Nanobody Substitutions at the Surface of a DinB Family Protein

The surface this nanobody covers spans a helical face, an adjoining loop and a turn between strands, and it mixes hydrophobic side chains with polar and charged ones. It belongs to a DinB family protein from Gammaproteobacteria.

Target sequence: MDLSSNFRMLAVYNQRMNKQLLRVCSKLTHEQLHQNTNSFFPTIMAHWNHILFGDLIMLQRLVANELVSVEATVLEKLPLAKSVSDTFASNLDSLSELRGLVDSIYIEITKQFTADSCNQIVRYTTTEGQVIERTVGEFCQHIFNHQTHHRGQLTCLLSQFGLDFGCTDLPMIVPEGIRT

Starting nanobody: QVQLVESGGGSVQAGGSLRLSCAASGNLWLVVAMGWFRQGPGKEREGVASIIRGTDSTYYTDSVKGRFTISQDNAKNTIYLQMNSLKPEDTAMYFCAGGQVYEGGALIPELWQYWGRGTQVTVSS

Modelled complex:
Amino acid sequence: MDLSSNFRMLAVYNQRMNKQLLRVCSKLTHEQLHQNTNSFFPTIMAHWNHILFGDLIMLQRLVANELVSVEATVLEKLPLAKSVSDTFASNLDSLSELRGLVDSIYIEITKQFTADSCNQIVRYTTTEGQVIERTVGEFCQHIFNHQTHHRGQLTCLLSQFGLDFGCTDLPMIVPEGIRT
Amino acid sequence: QVQLVESGGGSVQAGGSLRLSCAASGNLWLVVAMGWFRQGPGKEREGVASIIRGTDSTYYTDSVKGRFTISQDNAKNTIYLQMNSLKPEDTAMYFCAGGQVYEGGALIPELWQYWGRGTQVTVSS
């Protein structure tokens, strides 16, 4: 298994899990989605907006390094990530639409990777002004790790609201594995 | 992918004013910030002023604070530099820049990705 096939599998996992958890979140009221929890981010909506921030800023870096191609008409539909405190959607319907678009883009860009392209360098500047270089492999592993980490926080909150969020096991969510 | 076109340069006497414009076109989804940089004769390029697009976040080098004002018209994808109380020391080629740059790199030329051709500003004593 090479990194490129691994990332295609993880993009499918990401899309399916986001769809599943957003359906569970649709059982919550607007007030519950914005309720201050005693957790890492104040609310369920804040966790979702943070995952979007991570995915958007990382996509911006990949496109700026010319490591992936995305049609300009598709990019025009996306908000620009500028600050860790960005809020891209304030209601679940708008969030779900944007989350779905971003997930589809990650499905498509992971198809562009090869074993060799995963060794290329992503060069970018952090919000603090540090210049960072990482291989595409390291960079994309962080993207999917970050998504799963914060979805874990979301499942904890959903459980505290008494909601069954279903299975999260990779082999159950992506039974085809790397055979995409 | 991004084109930046400066205008408004010229010659002025000390104490005068000029206004620079920079229009951006192309894939502007790649441009988090826009800014102005300058290079005087025999000197290194230095940051002058910058702005995070669509926000009120602006940054200035100390030597221009109170004299220069950066502004933006987001509908036209254009930034401006209003330069007042000009000094001979302000004489330089002024460059518009754009990139995926945030607060920590707002005036550091090496961190900016897209550059215009520059416009000359000459301030005579």

Residues are numbered sequentially along each chain, without an antibody numbering scheme, and every substitution is in the binder. All structures and outcomes here come from computation, and none from experiment.

1. In CDR1, Trp29 lies against the target's Leu59, Gln60, Val63, Leu75, Leu78 and Leu80 and hydrogen-bonds to its backbone at Leu78 and Pro79, while Leu30 touches target Val63 and Ala64. Does the nanobody bind better with W29F and L30I? Yes, it is predicted to, and this variant becomes the running best. Phe29 keeps target Leu59, Gln60, Leu75 and Leu78, and Ile30 keeps leucine's partners. Binder Thr55 gains target Lys82, while binder Val32 loses target Leu80 and Arg53 loses its backbone bond to Lys82. Tryptophan's hydrogen bonds seem dispensable, though neither substitution can be credited alone.

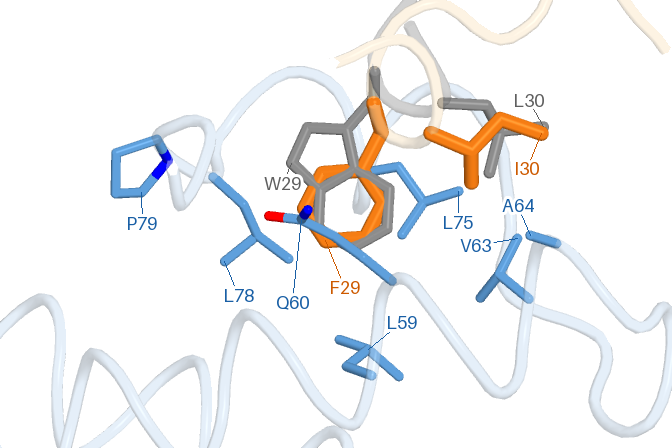
W29F and L30I, with old side chains gray, new ones orange and target residues blue, including Leu59, Gln60, Val63, Ala64, Leu75 and Leu78. Throughout, dashed lines are the polar contacts of just the one model drawn; the text counts only contacts that most of the models share.

2. Ala106 in CDR3 has no lasting contact with the target. Could A106P give the binder a tighter hold? Yes, the modelled hold is tighter, and the substitution is carried forward. Pro106 also stays off the target, although binder Val32 regains target Leu80. Proline restricts the backbone, so it may steady the loop in a useful shape.

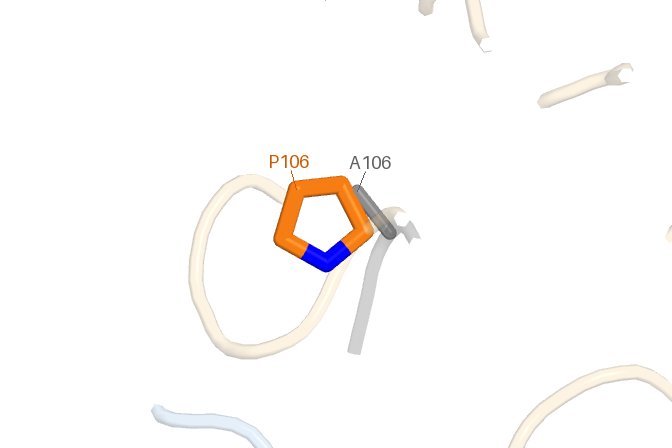
A106P, with no target residue near enough to draw.

3. Thr55 in CDR2 rests against target Lys82, and Tyr114 in CDR3 grazes target Ala64. Is T55L with Y114M an upgrade? No, it is a predicted downgrade, and the running best stands. Leu55 still meets Lys82 and binder Arg53 recovers its backbone bond, but Met114 finds no steady partner. The cost could lie in losing either a small polar group or an aromatic ring.

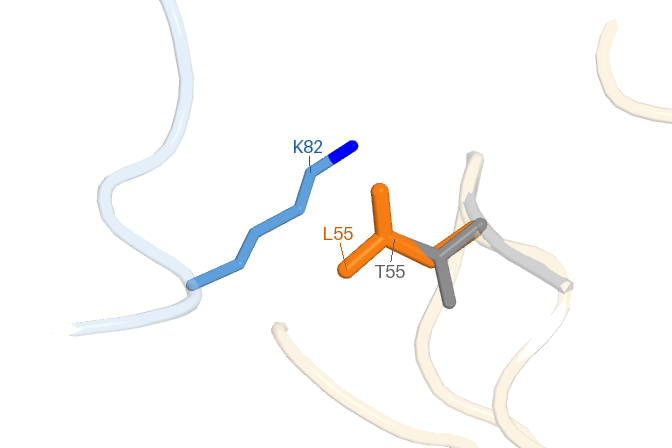
T55L beside target Lys82.

4. The binder's Phe29 sits among target Leu59, Gln60, Leu75 and Leu78. Is the F29L variant an upgrade or a downgrade? A large downgrade, by prediction. Leu29 gives up target Leu59 and touches Leu80 instead. Hydrophobicity alone seems insufficient, and a flat ring probably fills this leucine-lined patch more completely.

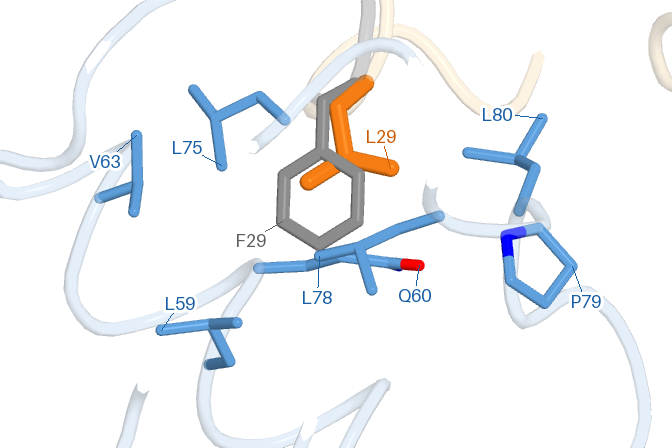
F29L among target residues including Leu59, Gln60, Leu75, Leu78 and Leu80.

5. The binder's Ile30 covers Val63 and Ala64 on the target helix. Does I30M help or hurt? It hurts predicted binding badly. The variant cannot be placed reliably on the target, so there are no contacts to explain the result. A branched side chain may suit this spot better than flexible methionine.

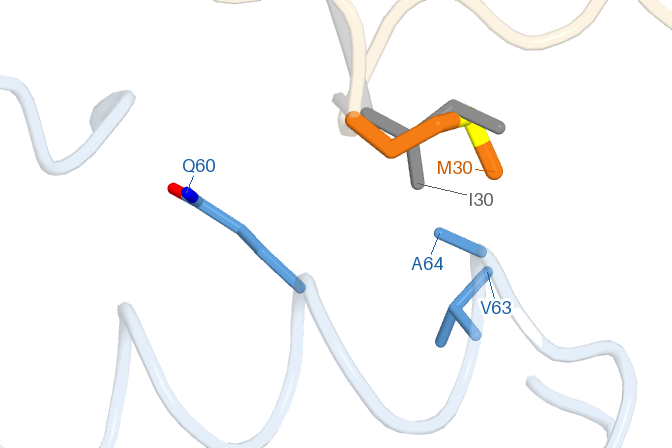
I30M near target Gln60, Val63 and Ala64.

6. Leu28 in CDR1 brushes target Leu80, and Leu111 in CDR3 lies on target Thr125 and Gly129. Does the nanobody bind better with L28Y and L111F? No, predicted binding is far worse. No dependable arrangement of the complex emerges. One of the rings may be too bulky for its place, but the pair does not reveal which.

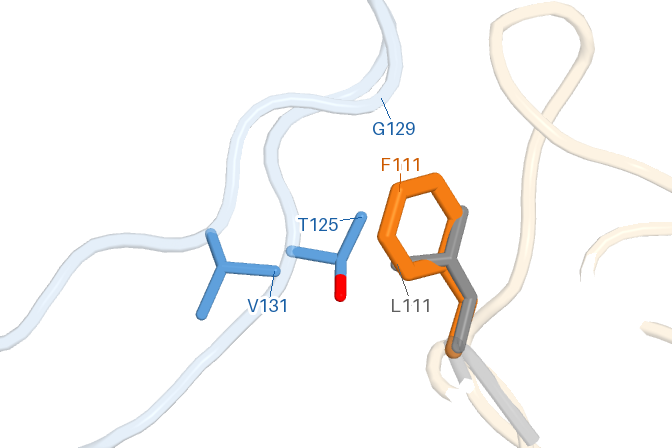
L111F near target Thr125, Gly129 and Val131.

7. Phe29 of the running best still contacts target Leu59, Gln60, Leu75 and Leu78. Could F29I tighten the hold? No, the computed hold is looser. Ile29 touches target Leu75, Leu78 and Leu80 but leaves Leu59 and Gln60. Binder Ile30 picks up Gln60, and binder Val32 loses Leu80. As with leucine, the aliphatic replacement misses Leu59, suggesting that the ring's reach matters.

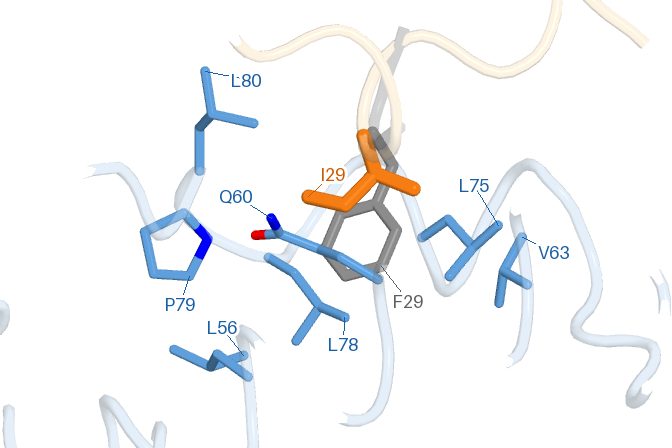
F29I among target residues including Gln60, Leu75, Leu78 and Leu80.

8. Gln100 in CDR3 leans on target Gln60 and hydrogen-bonds to its backbone. Is Q100L an upgrade? Yes, a predicted upgrade, and it joins the running best. Leu100 lies across target Gln60, Arg61 and Ala64. Gln60 also gains a hydrogen bond with the backbone of binder Phe29 and contact with Ile30. Binder Arg53 regains its backbone bond, while Val32 and Thr55 lose target Leu80 and Lys82, respectively. Broader nonpolar packing along the helix plausibly outweighs glutamine's lost hydrogen bond.

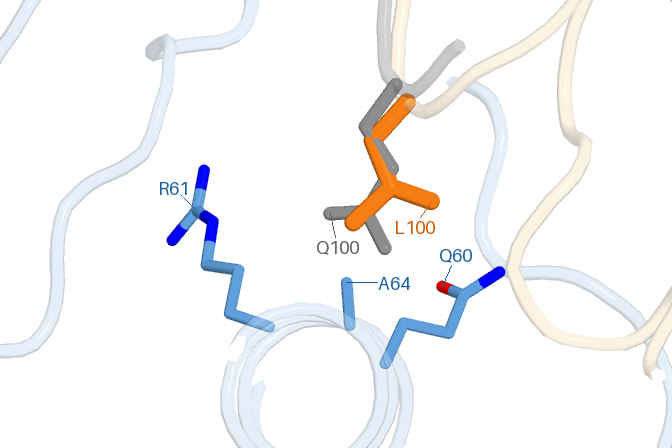
Q100L beside target Gln60, Arg61 and Ala64.

9. Arg53 in CDR2 hydrogen-bonds through its backbone to target Lys82. Is the R53K variant an upgrade or a downgrade? Neither; it is predicted to be a sideways move, so arginine stays. Lys53 only skims Lys82, which binder Thr55 now touches again. Another long, positively charged side chain apparently serves about as well.

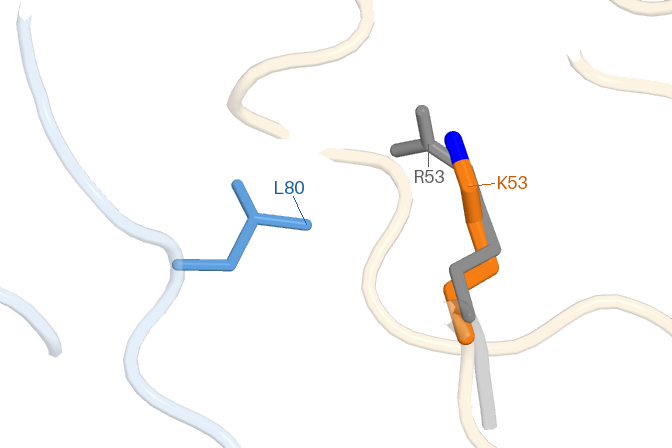
R53K with target Leu80.

10. The binder's Arg53 thus keeps its backbone link to target Lys82. Does R53W help or hurt? It hurts, with a large predicted loss. Trp53 preserves that link, while binder Ile30 loses target Gln60. This modest change explains little, and the missing charge or the bulky ring may be responsible.

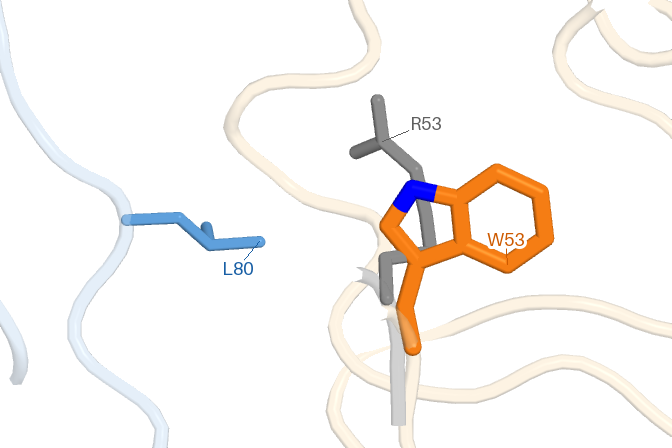
R53W with target Leu80.

11. Ile52 in CDR2 presses against target Lys82. Does the nanobody bind better with I52H? No, it is expected to bind far worse. His52 keeps the contact and adds a hydrogen bond to the Lys82 backbone. However, binder Val32 and Arg53 lose their links to that lysine, and the backbone bond between binder Gly104 and target Thr127 disappears. The polar ring seems to disturb more than its new bond repays.

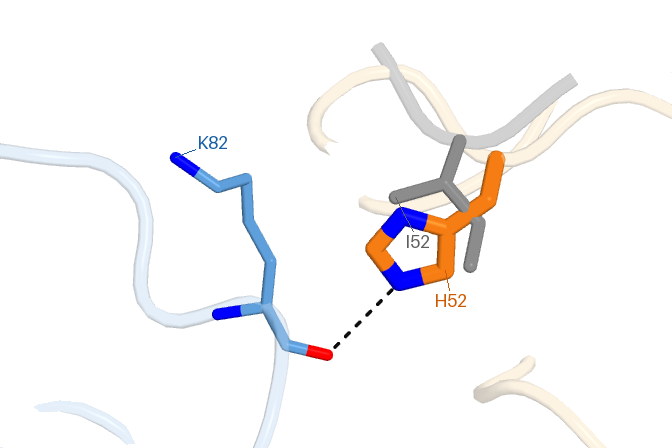
I52H beside target Lys82.

12. In CDR3, Leu100 covers target Gln60, Arg61 and Ala64, and Tyr102 touches target Ile57, Lys82 and Thr127. Could L100N with Y102Q give a tighter hold? No, the modelled hold is much looser. Asn100 retains only Ala64. Gln102 trades Lys82 for target Thr125 and Thr126, bonding to Thr125 through its own backbone. Binder Leu111 changes some partners, and binder Phe29 and Gly104 lose their backbone bonds. These polar amides probably replace the nonpolar surfaces poorly, though their separate costs are unknown.

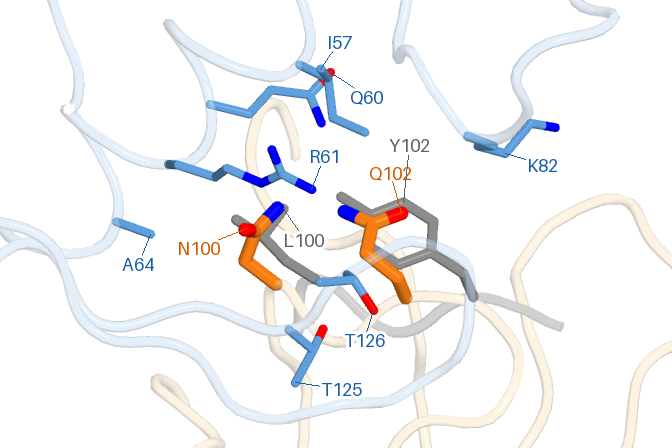
L100N and Y102Q with target Ile57, Gln60, Arg61, Ala64, Lys82, Thr125 and Thr126.

13. In CDR1, Asn27 lightly touches target Val63 and Leu75, and Ile30 meets target Gln60, Val63 and Ala64. Is N27V with I30Y an upgrade? No, it is a steep predicted downgrade. Val27 settles against target Ala72 and Leu75, and Tyr30 keeps isoleucine's partners. Despite gains elsewhere, including a hydrogen bond from binder Tyr102 to Gln60, binder Ile52 and Arg53 lose target Lys82, and Gly104 loses its bond to target Thr127. The larger tyrosine may shift the whole binder, but valine could share the blame.

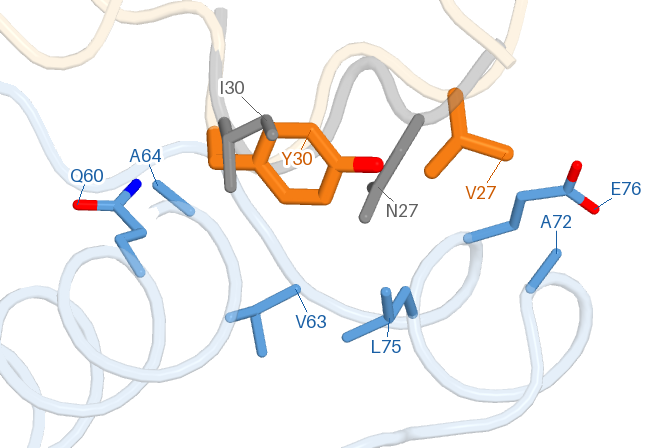
N27V and I30Y with target Gln60, Val63, Ala64, Ala72, Leu75 and Glu76.

14. The binder's Tyr102 spans target Ile57, Lys82 and Thr127. Is the Y102V variant an upgrade or a downgrade? The prediction is a major downgrade. Val102 reaches only Thr127, and is probably too short to bridge the helix, loop and turn as the ring does.

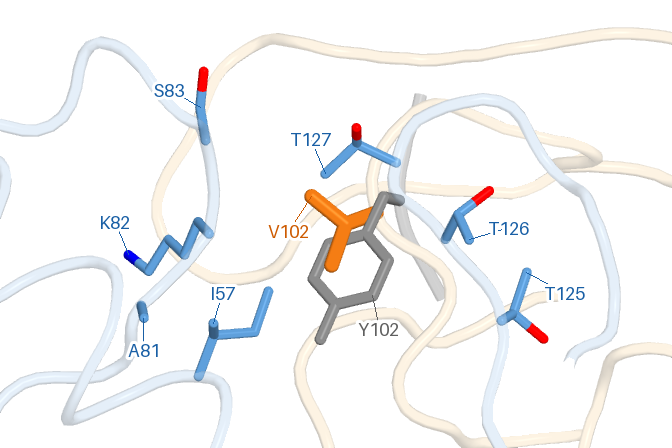
Y102V among target residues including Ile57, Lys82 and Thr127.

15. Arg53 in the running best offers its backbone to target Lys82. Does R53S help or hurt? It hurts computed binding greatly. Ser53 makes the same bond, so the contacts do not account for the loss. Since lysine is tolerated while tryptophan and serine are not, a long, positively charged side chain is the likely requirement.

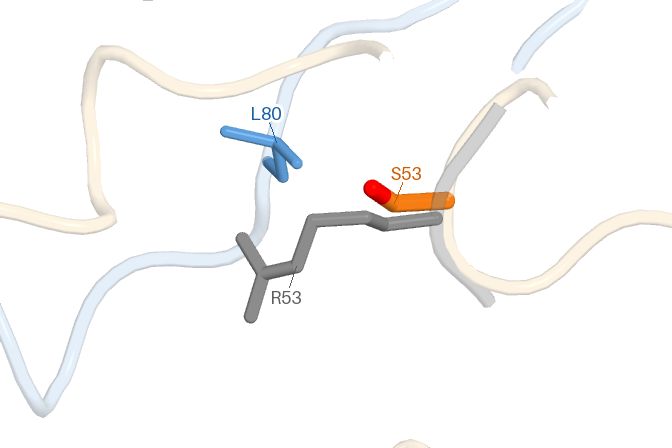
R53S with target Leu80.

16. The binder's Pro106 makes no persistent contact with the target. Does the nanobody bind better with P106A? No, predicted binding is worse, and proline stays. Ala106 likewise lacks a partner, while target Lys82 gains binder Thr55 and loses its bond to Arg53. This reversal agrees with the second variant and supports an indirect role for proline in shaping CDR3.

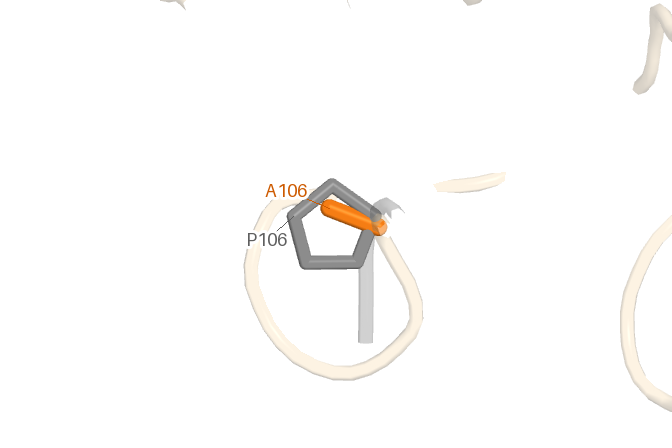
P106A, with no target residue close enough to show.

17. The binder's Phe29 nestles against target Leu59, Gln60, Leu75 and Leu78, with its backbone bonded to Gln60, and Gly54 in CDR2 just reaches target Lys82. Could F29K with G54Q tighten the hold? No, a far looser hold is predicted. The binder's position is too uncertain to assign contacts. Burying a charge among leucines is probably costly, though replacing glycine might also strain CDR2.

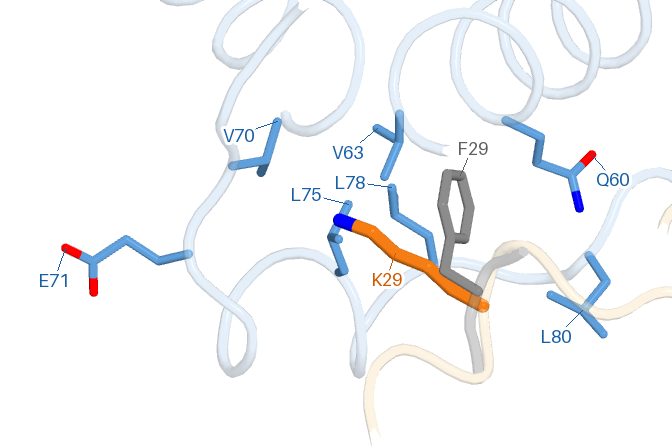
F29K laid onto the earlier design's pose, near target residues including Gln60, Val63, Leu75, Leu78 and Leu80.

The best design overall is the eighth variant, which carries W29F, L30I, Q100L and A106P. It is predicted to bind far better than the starting nanobody, and its interface is modelled with confidence.

Final sequence: QVQLVESGGGSVQAGGSLRLSCAASGNLFIVVAMGWFRQGPGKEREGVASIIRGTDSTYYTDSVKGRFTISQDNAKNTIYLQMNSLKPEDTAMYFCAGGLVYEGGPLIPELWQYWGRGTQVTVSS

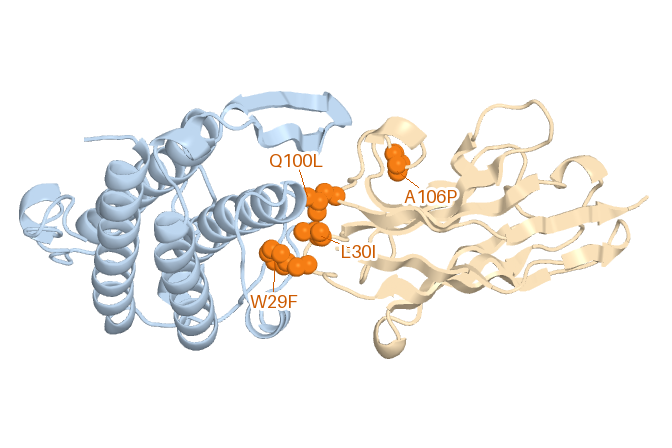
The whole final complex, with the target pale blue, the binder pale orange and side chains that differ from the start as orange spheres.

For this target, the predictions favor well-fitted nonpolar side chains along the helical face: phenylalanine at binder position 29 against the target's leucines, isoleucine at 30 over target Val63 and Ala64, and leucine at 100 across target Gln60, Arg61 and Ala64. Around target Lys82, they favor keeping the binder's Ile52, the far-reaching ring of Tyr102, and arginine or lysine at 53. Binder Val32 also meets that lysine, while Gly104 and Leu111 engage the turn around target Thr127. Proline is preferred at binder position 106 even without direct contact.

The predictions argue against aliphatic replacements at binder position 29, methionine at 30, histidine at 52, tryptophan or serine at 53, and a short side chain such as valine at 102. Evidence against a charge at 29, asparagine at 100, or rings at 28, 30 and 111 is less direct because it comes from paired substitutions. A new hydrogen bond is not expected to pay off when it comes at the expense of the surrounding packing and backbone bonds.